Successive substitutions in a minibinder against a YbjN domain-containing protein

The target was a YbjN domain-containing protein from a Gemmatimonadota bacterium.

Target sequence: MPPQFQNENQAKVYEKVATILKEQFGAQARANDTAPQFNIRAGSAWVTVSVHPINERFTVVRAFSWVVTGAEPTPELRQYLLEENFGMRFGAYAMEPGTNDILFTHALVGEGLDTDELMWTVMAVANTADDGDDKIVQRFGGQRAVDRT

Starting binder sequence: SEKEKLKEVLRKLKKKDPKKYKEIYELYKKGFYEIPPASESIIWAKIEEKFPNFKTSEIIEAMEEVLNE

All structures and binding effects described here were computed, and none was measured.

The first mutant changed binder Ile43 to Thr and Lys55 to Leu. Its predicted hold on the target was neither tighter nor looser. Position 43, in the third helix, gave up a faint contact with target Thr149, while leucine at loop position 55 rested against target Asp33 as lysine had. The starting design was retained.

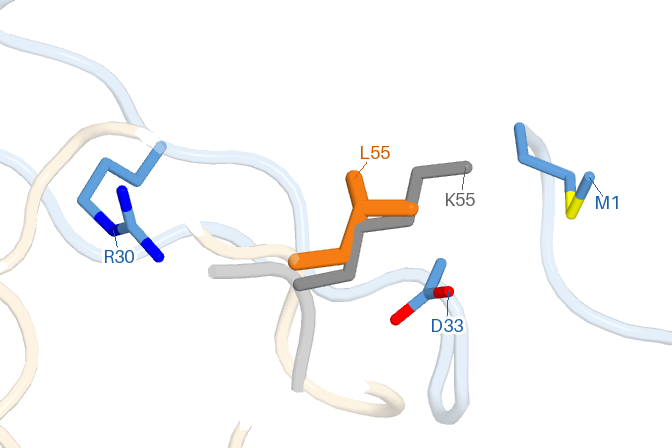
Lys55 to Leu near target Arg30 and Asp33, with the old side chain gray, the new one orange and target residues blue. Dashes in these pictures mark polar contacts in a single prediction; some don't hold up in repeat predictions, and the text doesn't count them.

Changing Ser39 to Pro and Ser41 to Asn, both in the third helix, seemed to help predicted binding. Proline lay against target Arg148, which serine had only grazed. Asparagine traded serine's hydrogen bond to target Trp66 for one to target Thr48, while leaning on the tryptophan. These gains may have outweighed the loss of several contacts with target Arg30, and the mutant became the best design so far.

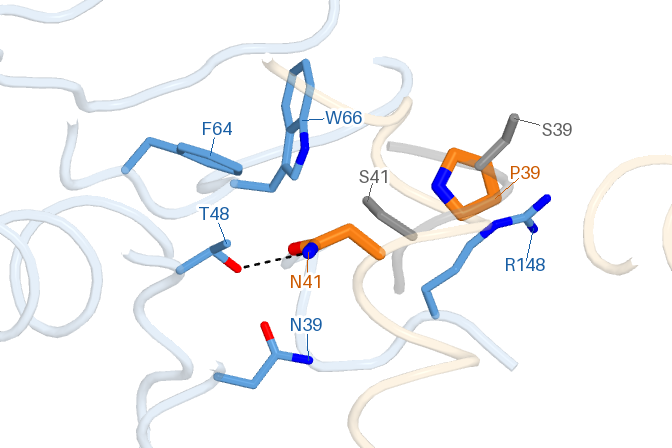
Ser41 to Asn and Ser39 to Pro, with target Thr48, Trp66 and Arg148.

The mutant with Ile43 to Ser and Ser57 to Tyr was predicted to bind far worse and was dropped. Position 43, now in closer contact with target Thr149, lost most of it. In the fourth helix, tyrosine kept the backbone hydrogen bond to target Asp33 but lost the one from serine's hydroxyl. Neighboring binder Lys55 and Thr56 also lost contacts, suggesting that the large ring fitted poorly.

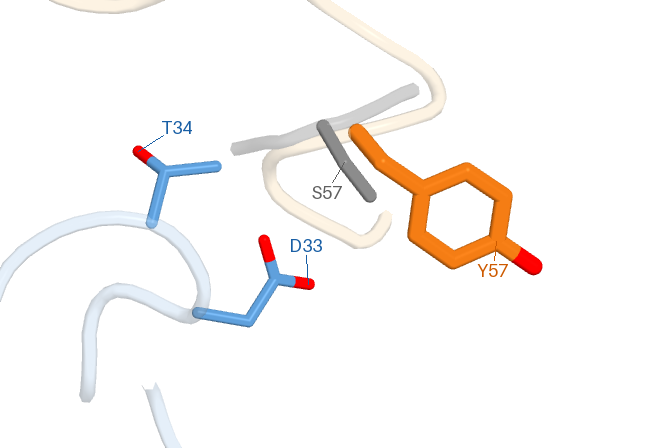
Ser57 to Tyr, with target Asp33 and Thr34.

In the calculations, Ala38 to Gly with Ser57 to His appeared to compromise binding. Histidine preserved the hydrogen bonding to target Asp33, but glycine, lacking a methyl group, scarcely reached target Trp66. Binder Ile35 also came away from target Arg62, Phe64 and Trp66. Lost nonpolar packing was a plausible cause, and neither substitution was kept.

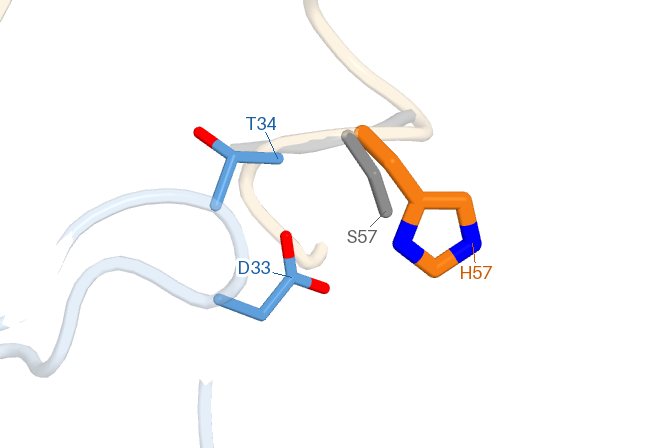
Ser57 to His, with target Asp33 and Thr34.

The next changes were Asn41 to Gln and Ala45 to Leu, and the modelled hold became tighter. Glutamine kept the hydrogen bond to target Thr48, though not the packing against target Trp66. Leucine, also in the third helix, covered target Asn39 as well as the Trp46 that alanine had touched, probably filling the space more fully. Binder Glu48 and Pro52 regained their bonds to target Arg30. This became the best design so far.

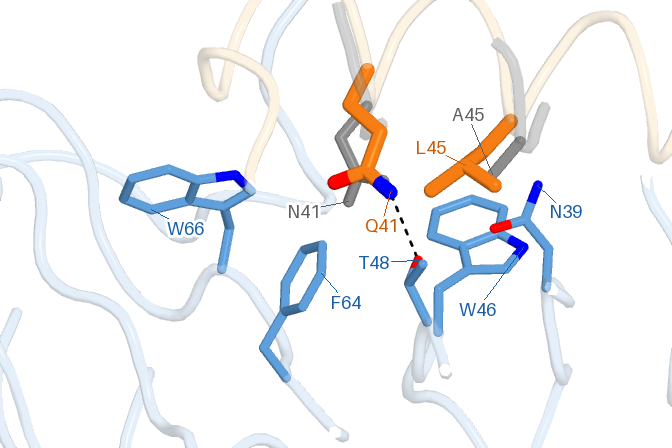
Asn41 to Gln and Ala45 to Leu, with target Asn39, Trp46 and Thr48.

Substituting Ile43 to Leu and Leu45 to Met seemed to hurt predicted binding badly. Position 43 lost touch with target Thr149, while methionine still met target Asn39 and Trp46. So small a change in contacts did not explain so large a decline. The pair was discarded.

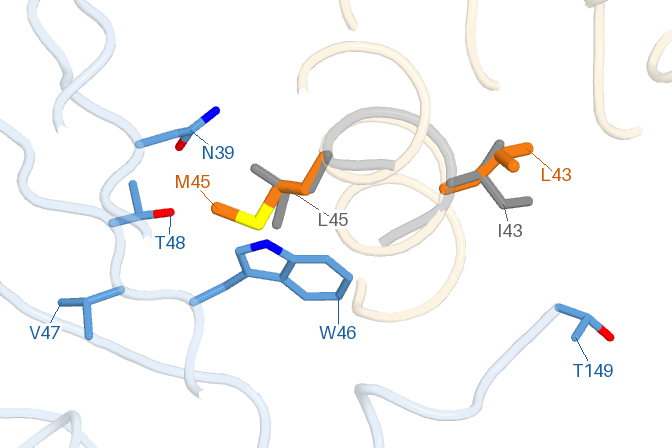
Leu45 to Met and Ile43 to Leu, with target Asn39, Trp46 and Thr149.

The mutant carrying Phe32 to Tyr and Leu45 to Gln bound far worse in the model and was set aside. Loop position 32 lost only a marginal contact with target Gln37. Glutamine retained leucine's neighbors and added hydrogen bonds to target Asn39 and Thr48. Those bonds may not have repaid the cost of removing an amide from water and placing it against a tryptophan.

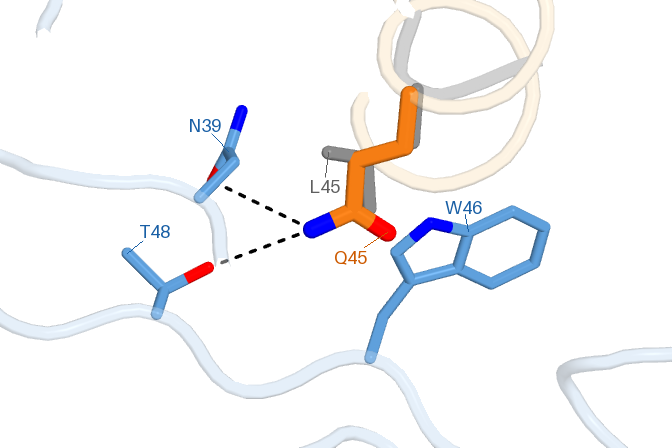
Leu45 to Gln, with target Asn39, Trp46 and Thr48.

Glu34 to Met with Lys46 to Phe appeared to compromise computed binding severely. Loop position 34 had only brushed target His52, and methionine made no lasting contact. Lysine, in the third helix, had donated hydrogen bonds to the backbone of target Val146 and Arg148, which a phenyl ring cannot do. That was the likelier source of the decline, and the mutant was dropped.

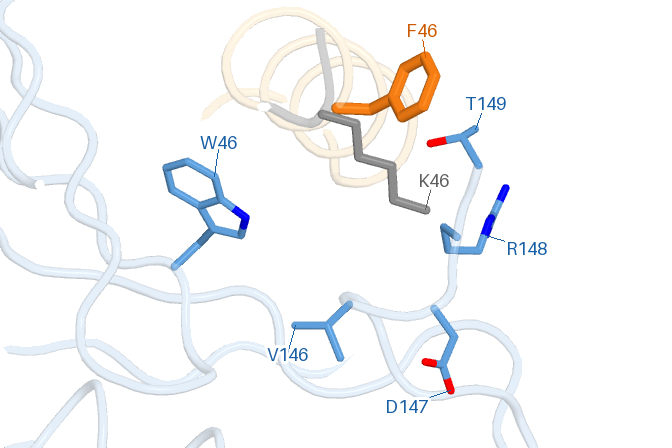
Lys46 to Phe, with target Trp46, Val146 and Arg148.

With Leu45 to Met and Glu48 to Asp, the predicted hold was looser. Methionine again occupied leucine's site. Aspartate, further along the same helix, kept the salt bridge to target Arg30 but lost the hydrogen bond to target Asn39, perhaps because it was too short to reach both. Leucine and glutamate stayed.

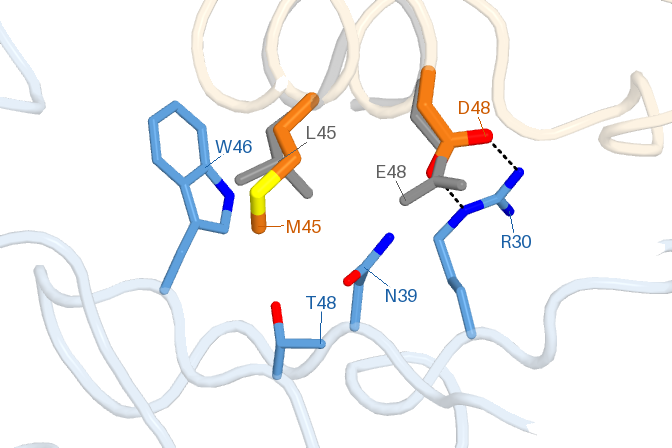
Leu45 to Met and Glu48 to Asp, with target Arg30, Asn39 and Trp46.

The loop substitutions Phe32 to Leu and Tyr33 to Asn seemed to do nothing to predicted binding. Leucine settled more closely against target Gln37, while position 33 lost its backbone hydrogen bond to target His52. The effects may have cancelled, or both may have been small. The best design so far was unchanged.

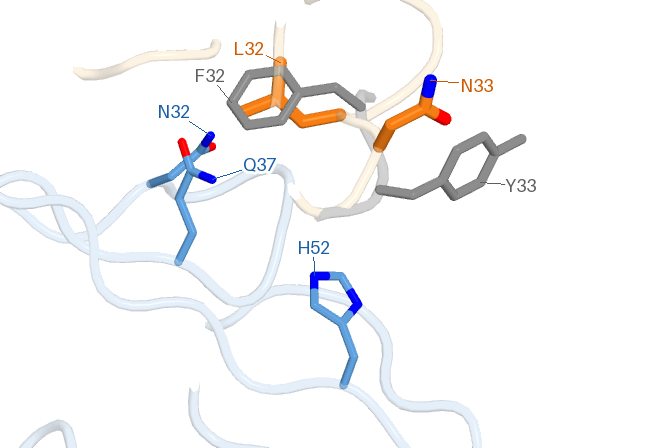
Tyr33 to Asn and Phe32 to Leu, with target Asn32, Gln37 and His52.

The mutant with Ala38 to Val and Lys55 to His was expected to bind far worse and was not kept. Histidine maintained the contact with target Asp33. Valine, although larger than alanine, only skimmed target Trp66 and Glu96. Together with the glycine result, this suggested that a single methyl group suited the space beside the tryptophan.

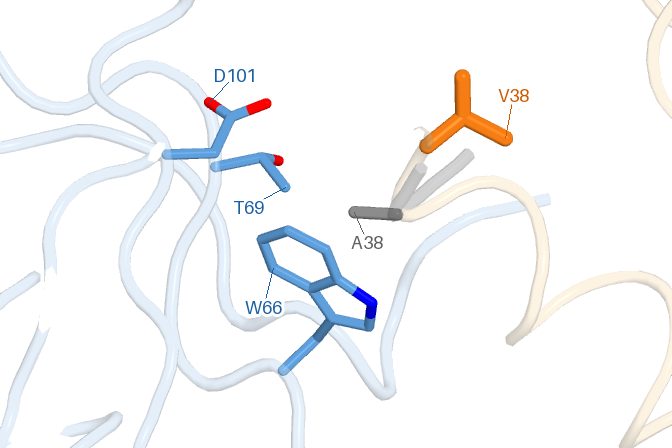
Ala38 to Val, with target Trp66, Thr69 and Asp101.

By prediction, Tyr28 to His with Gln41 to Ala appeared to weaken binding. Position 28, in the second helix, stayed in glancing contact with target Thr34. Alanine could not replace glutamine's hydrogen bond to target Thr48, which probably accounted for the loss. Both substitutions were discarded.

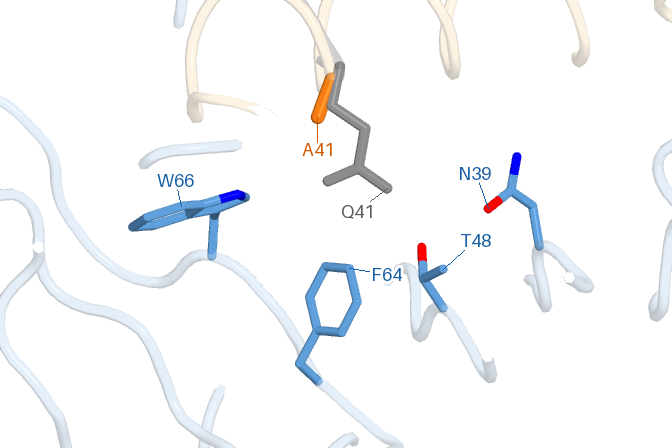
Gln41 to Ala, with target Asn39, Thr48 and Trp66.

Next, Ile35 was changed to Ser and Leu45 to Phe, and the computed hold was much looser. From its loop, isoleucine had spanned target Arg62, Phe64, Trp66 and Leu103; the small, polar serine engaged none of them. Binder Pro36 and Ala38 also lost their contacts with target Trp66. Since phenylalanine kept leucine's partners, uncovering this largely hydrophobic patch seemed the main fault. The mutant was dropped.

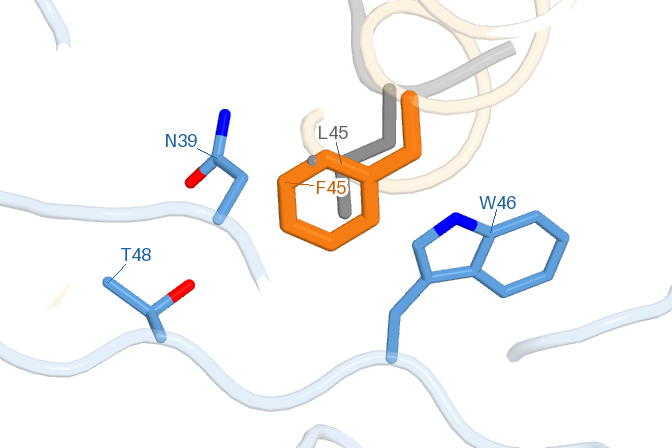
Leu45 to Phe, with target Asn39, Trp46 and Thr48.

Combining Phe32 to Leu, Lys46 to Glu, Glu49 to Tyr and Thr56 to Lys seemed to hurt predicted binding greatly. The mutant could not be placed reliably on the target, so its contacts were unknown, and it was discarded. It had removed lysine's hydrogen bond donor, the glutamate that paired with target Arg41, and the threonine hydroxyl that bonded to target Asn32. Any of these could have mattered.

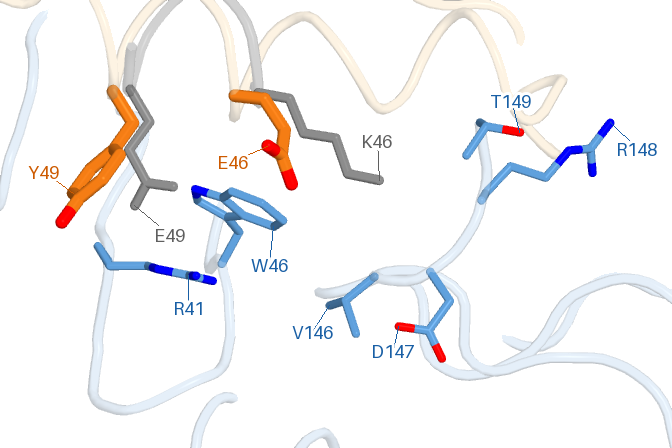
Lys46 to Glu and Glu49 to Tyr, laid onto the earlier design's pose, with target Arg41, Trp46 and Arg148.

The mutant with Phe32 to Asp, Pro36 to Glu, Pro39 to Ser and Asn53 to Asp was predicted to bind better. At loop position 36, glutamate gave up proline's packing against target Phe64 but hydrogen-bonded to target Gln37 and kept the backbone bond to target Trp66. Binder Asp32 made no stable contact, while Asp53 and the restored Ser39 lightly touched target Arg30 and Arg148, respectively. The new hydrogen bond or the added negative charge may have helped, but no substitution was tested alone. All four passed into the best design so far.

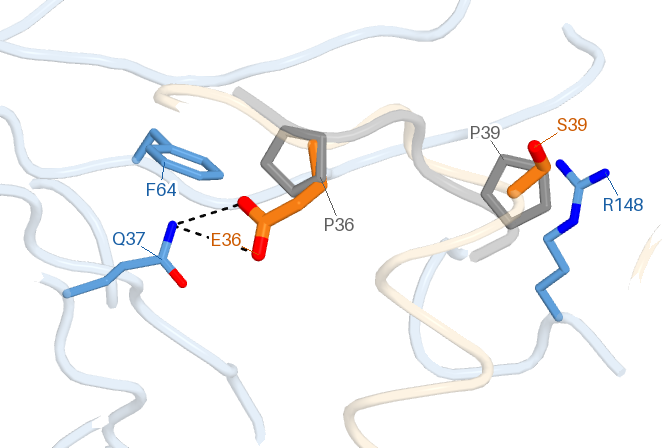
Pro36 to Glu and Pro39 to Ser, with target Gln37, Phe64 and Arg148.

In the model, Tyr33 to Phe, Glu34 to Lys, Gln41 to Arg and Lys46 to Pro together appeared to compromise binding severely. No dependable bound arrangement emerged, and the mutant was dropped. In the parent design, binder Tyr33 hydrogen-bonded to target Asn32, Glu34 formed a salt bridge with target Arg62, and Gln41 bonded to target Thr48. Losing the hydroxyl, adding positive charge or disrupting the third helix with proline could each have contributed.

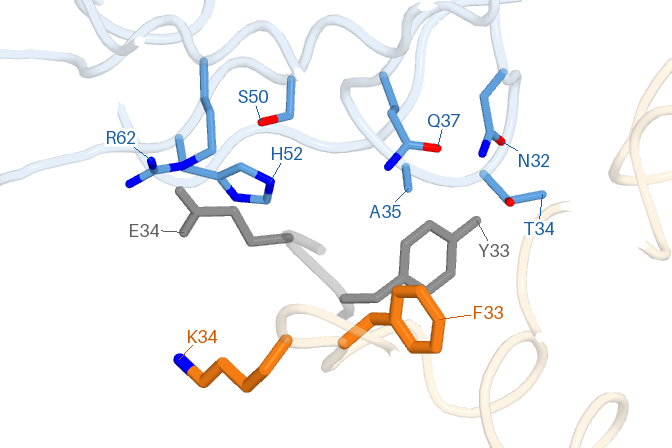
Glu34 to Lys and Tyr33 to Phe, laid onto the earlier design's pose, with target Asn32, His52 and Arg62.

When Pro37 was changed to Trp and Lys46 to Ile, the predicted hold was far looser. The bulky loop tryptophan only grazed target Glu96, and adjacent binder Glu36 lost its bonds to target Gln37 and Trp66. Isoleucine lay against target Arg148 but lacked lysine's hydrogen bond to that residue's backbone and its contact with target Trp46. Either site could have been responsible, and neither substitution was kept.

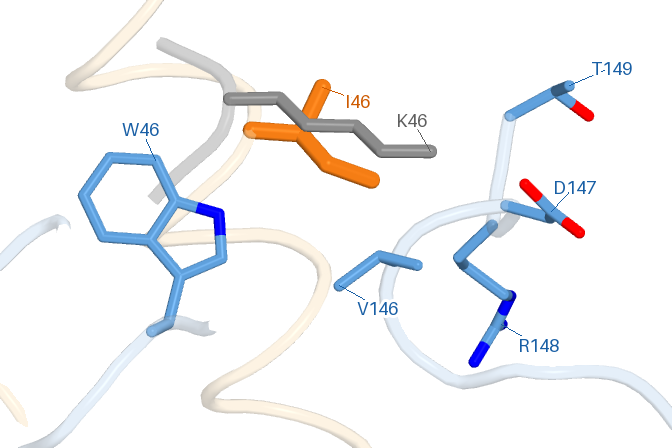
Lys46 to Ile, with target Trp46, Val146 and Arg148.

Leu45 to Met, Pro52 to Tyr, Phe54 to Trp and Thr56 to Ser together seemed to hurt computed binding greatly. Methionine no longer reached target Asn39. In the loop, position 52 lost its backbone hydrogen bond to target Arg30, although position 54 kept its own. Serine retained the backbone bond to target Asp33 but lost threonine's contacts with target Asn32 and Thr34. The losses probably added up, and the mutant was discarded.

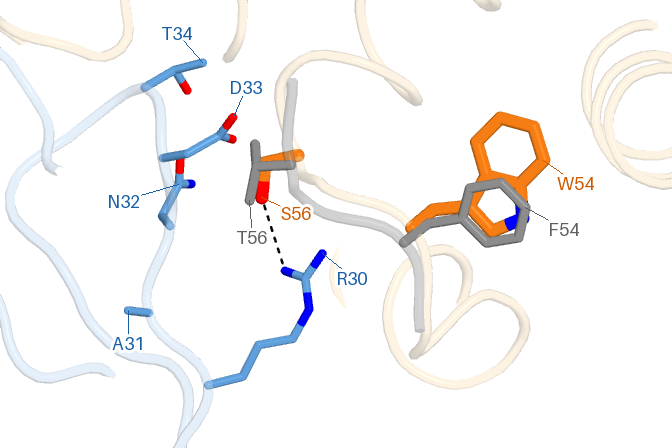
Thr56 to Ser and Phe54 to Trp, with target Arg30, Asn32 and Asp33.

The best design overall differed from the start by Phe32 to Asp, Pro36 to Glu, Ser41 to Gln, Ala45 to Leu and Asn53 to Asp. It was predicted to bind far better, with a confidently modelled interface.

Final binder sequence: SEKEKLKEVLRKLKKKDPKKYKEIYELYKKGDYEIEPASEQIIWLKIEEKFPDFKTSEIIEAMEEVLNE

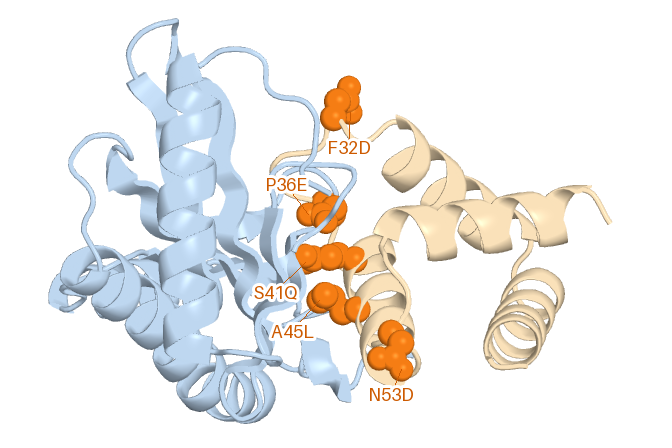
The final complex, with the target pale blue, the binder pale orange and side chains that differ from the start as orange spheres.

Because substitutions always came in groups, preferences at single positions remained inferences. For nonpolar packing, the predictions favored binder Ile35 over target Arg62, Phe64 and Leu103, a small Ala38 beside target Trp66, and Leu45 against target Asn39 and Trp46. Among polar contacts, they favored a neutral amide at binder position 41 for target Thr48, Lys46 for the backbone of target Arg148, and Glu36 for target Gln37. Binder Glu34, Glu48 and Glu49 supplied negative partners for target Arg62, Arg30 and Arg41, respectively. The backbone at binder positions 52 and 54 held target Arg30, and the small hydroxyl residues Thr56 and Ser57 fitted target Asn32 and Asp33.

The predictions argued against replacing binder Lys46, shrinking Ile35, resizing Ala38, enlarging Ser57, or exchanging Leu45 for methionine, glutamine or phenylalanine. Every mutant that did so was predicted to bind worse, even when it gained hydrogen bonds.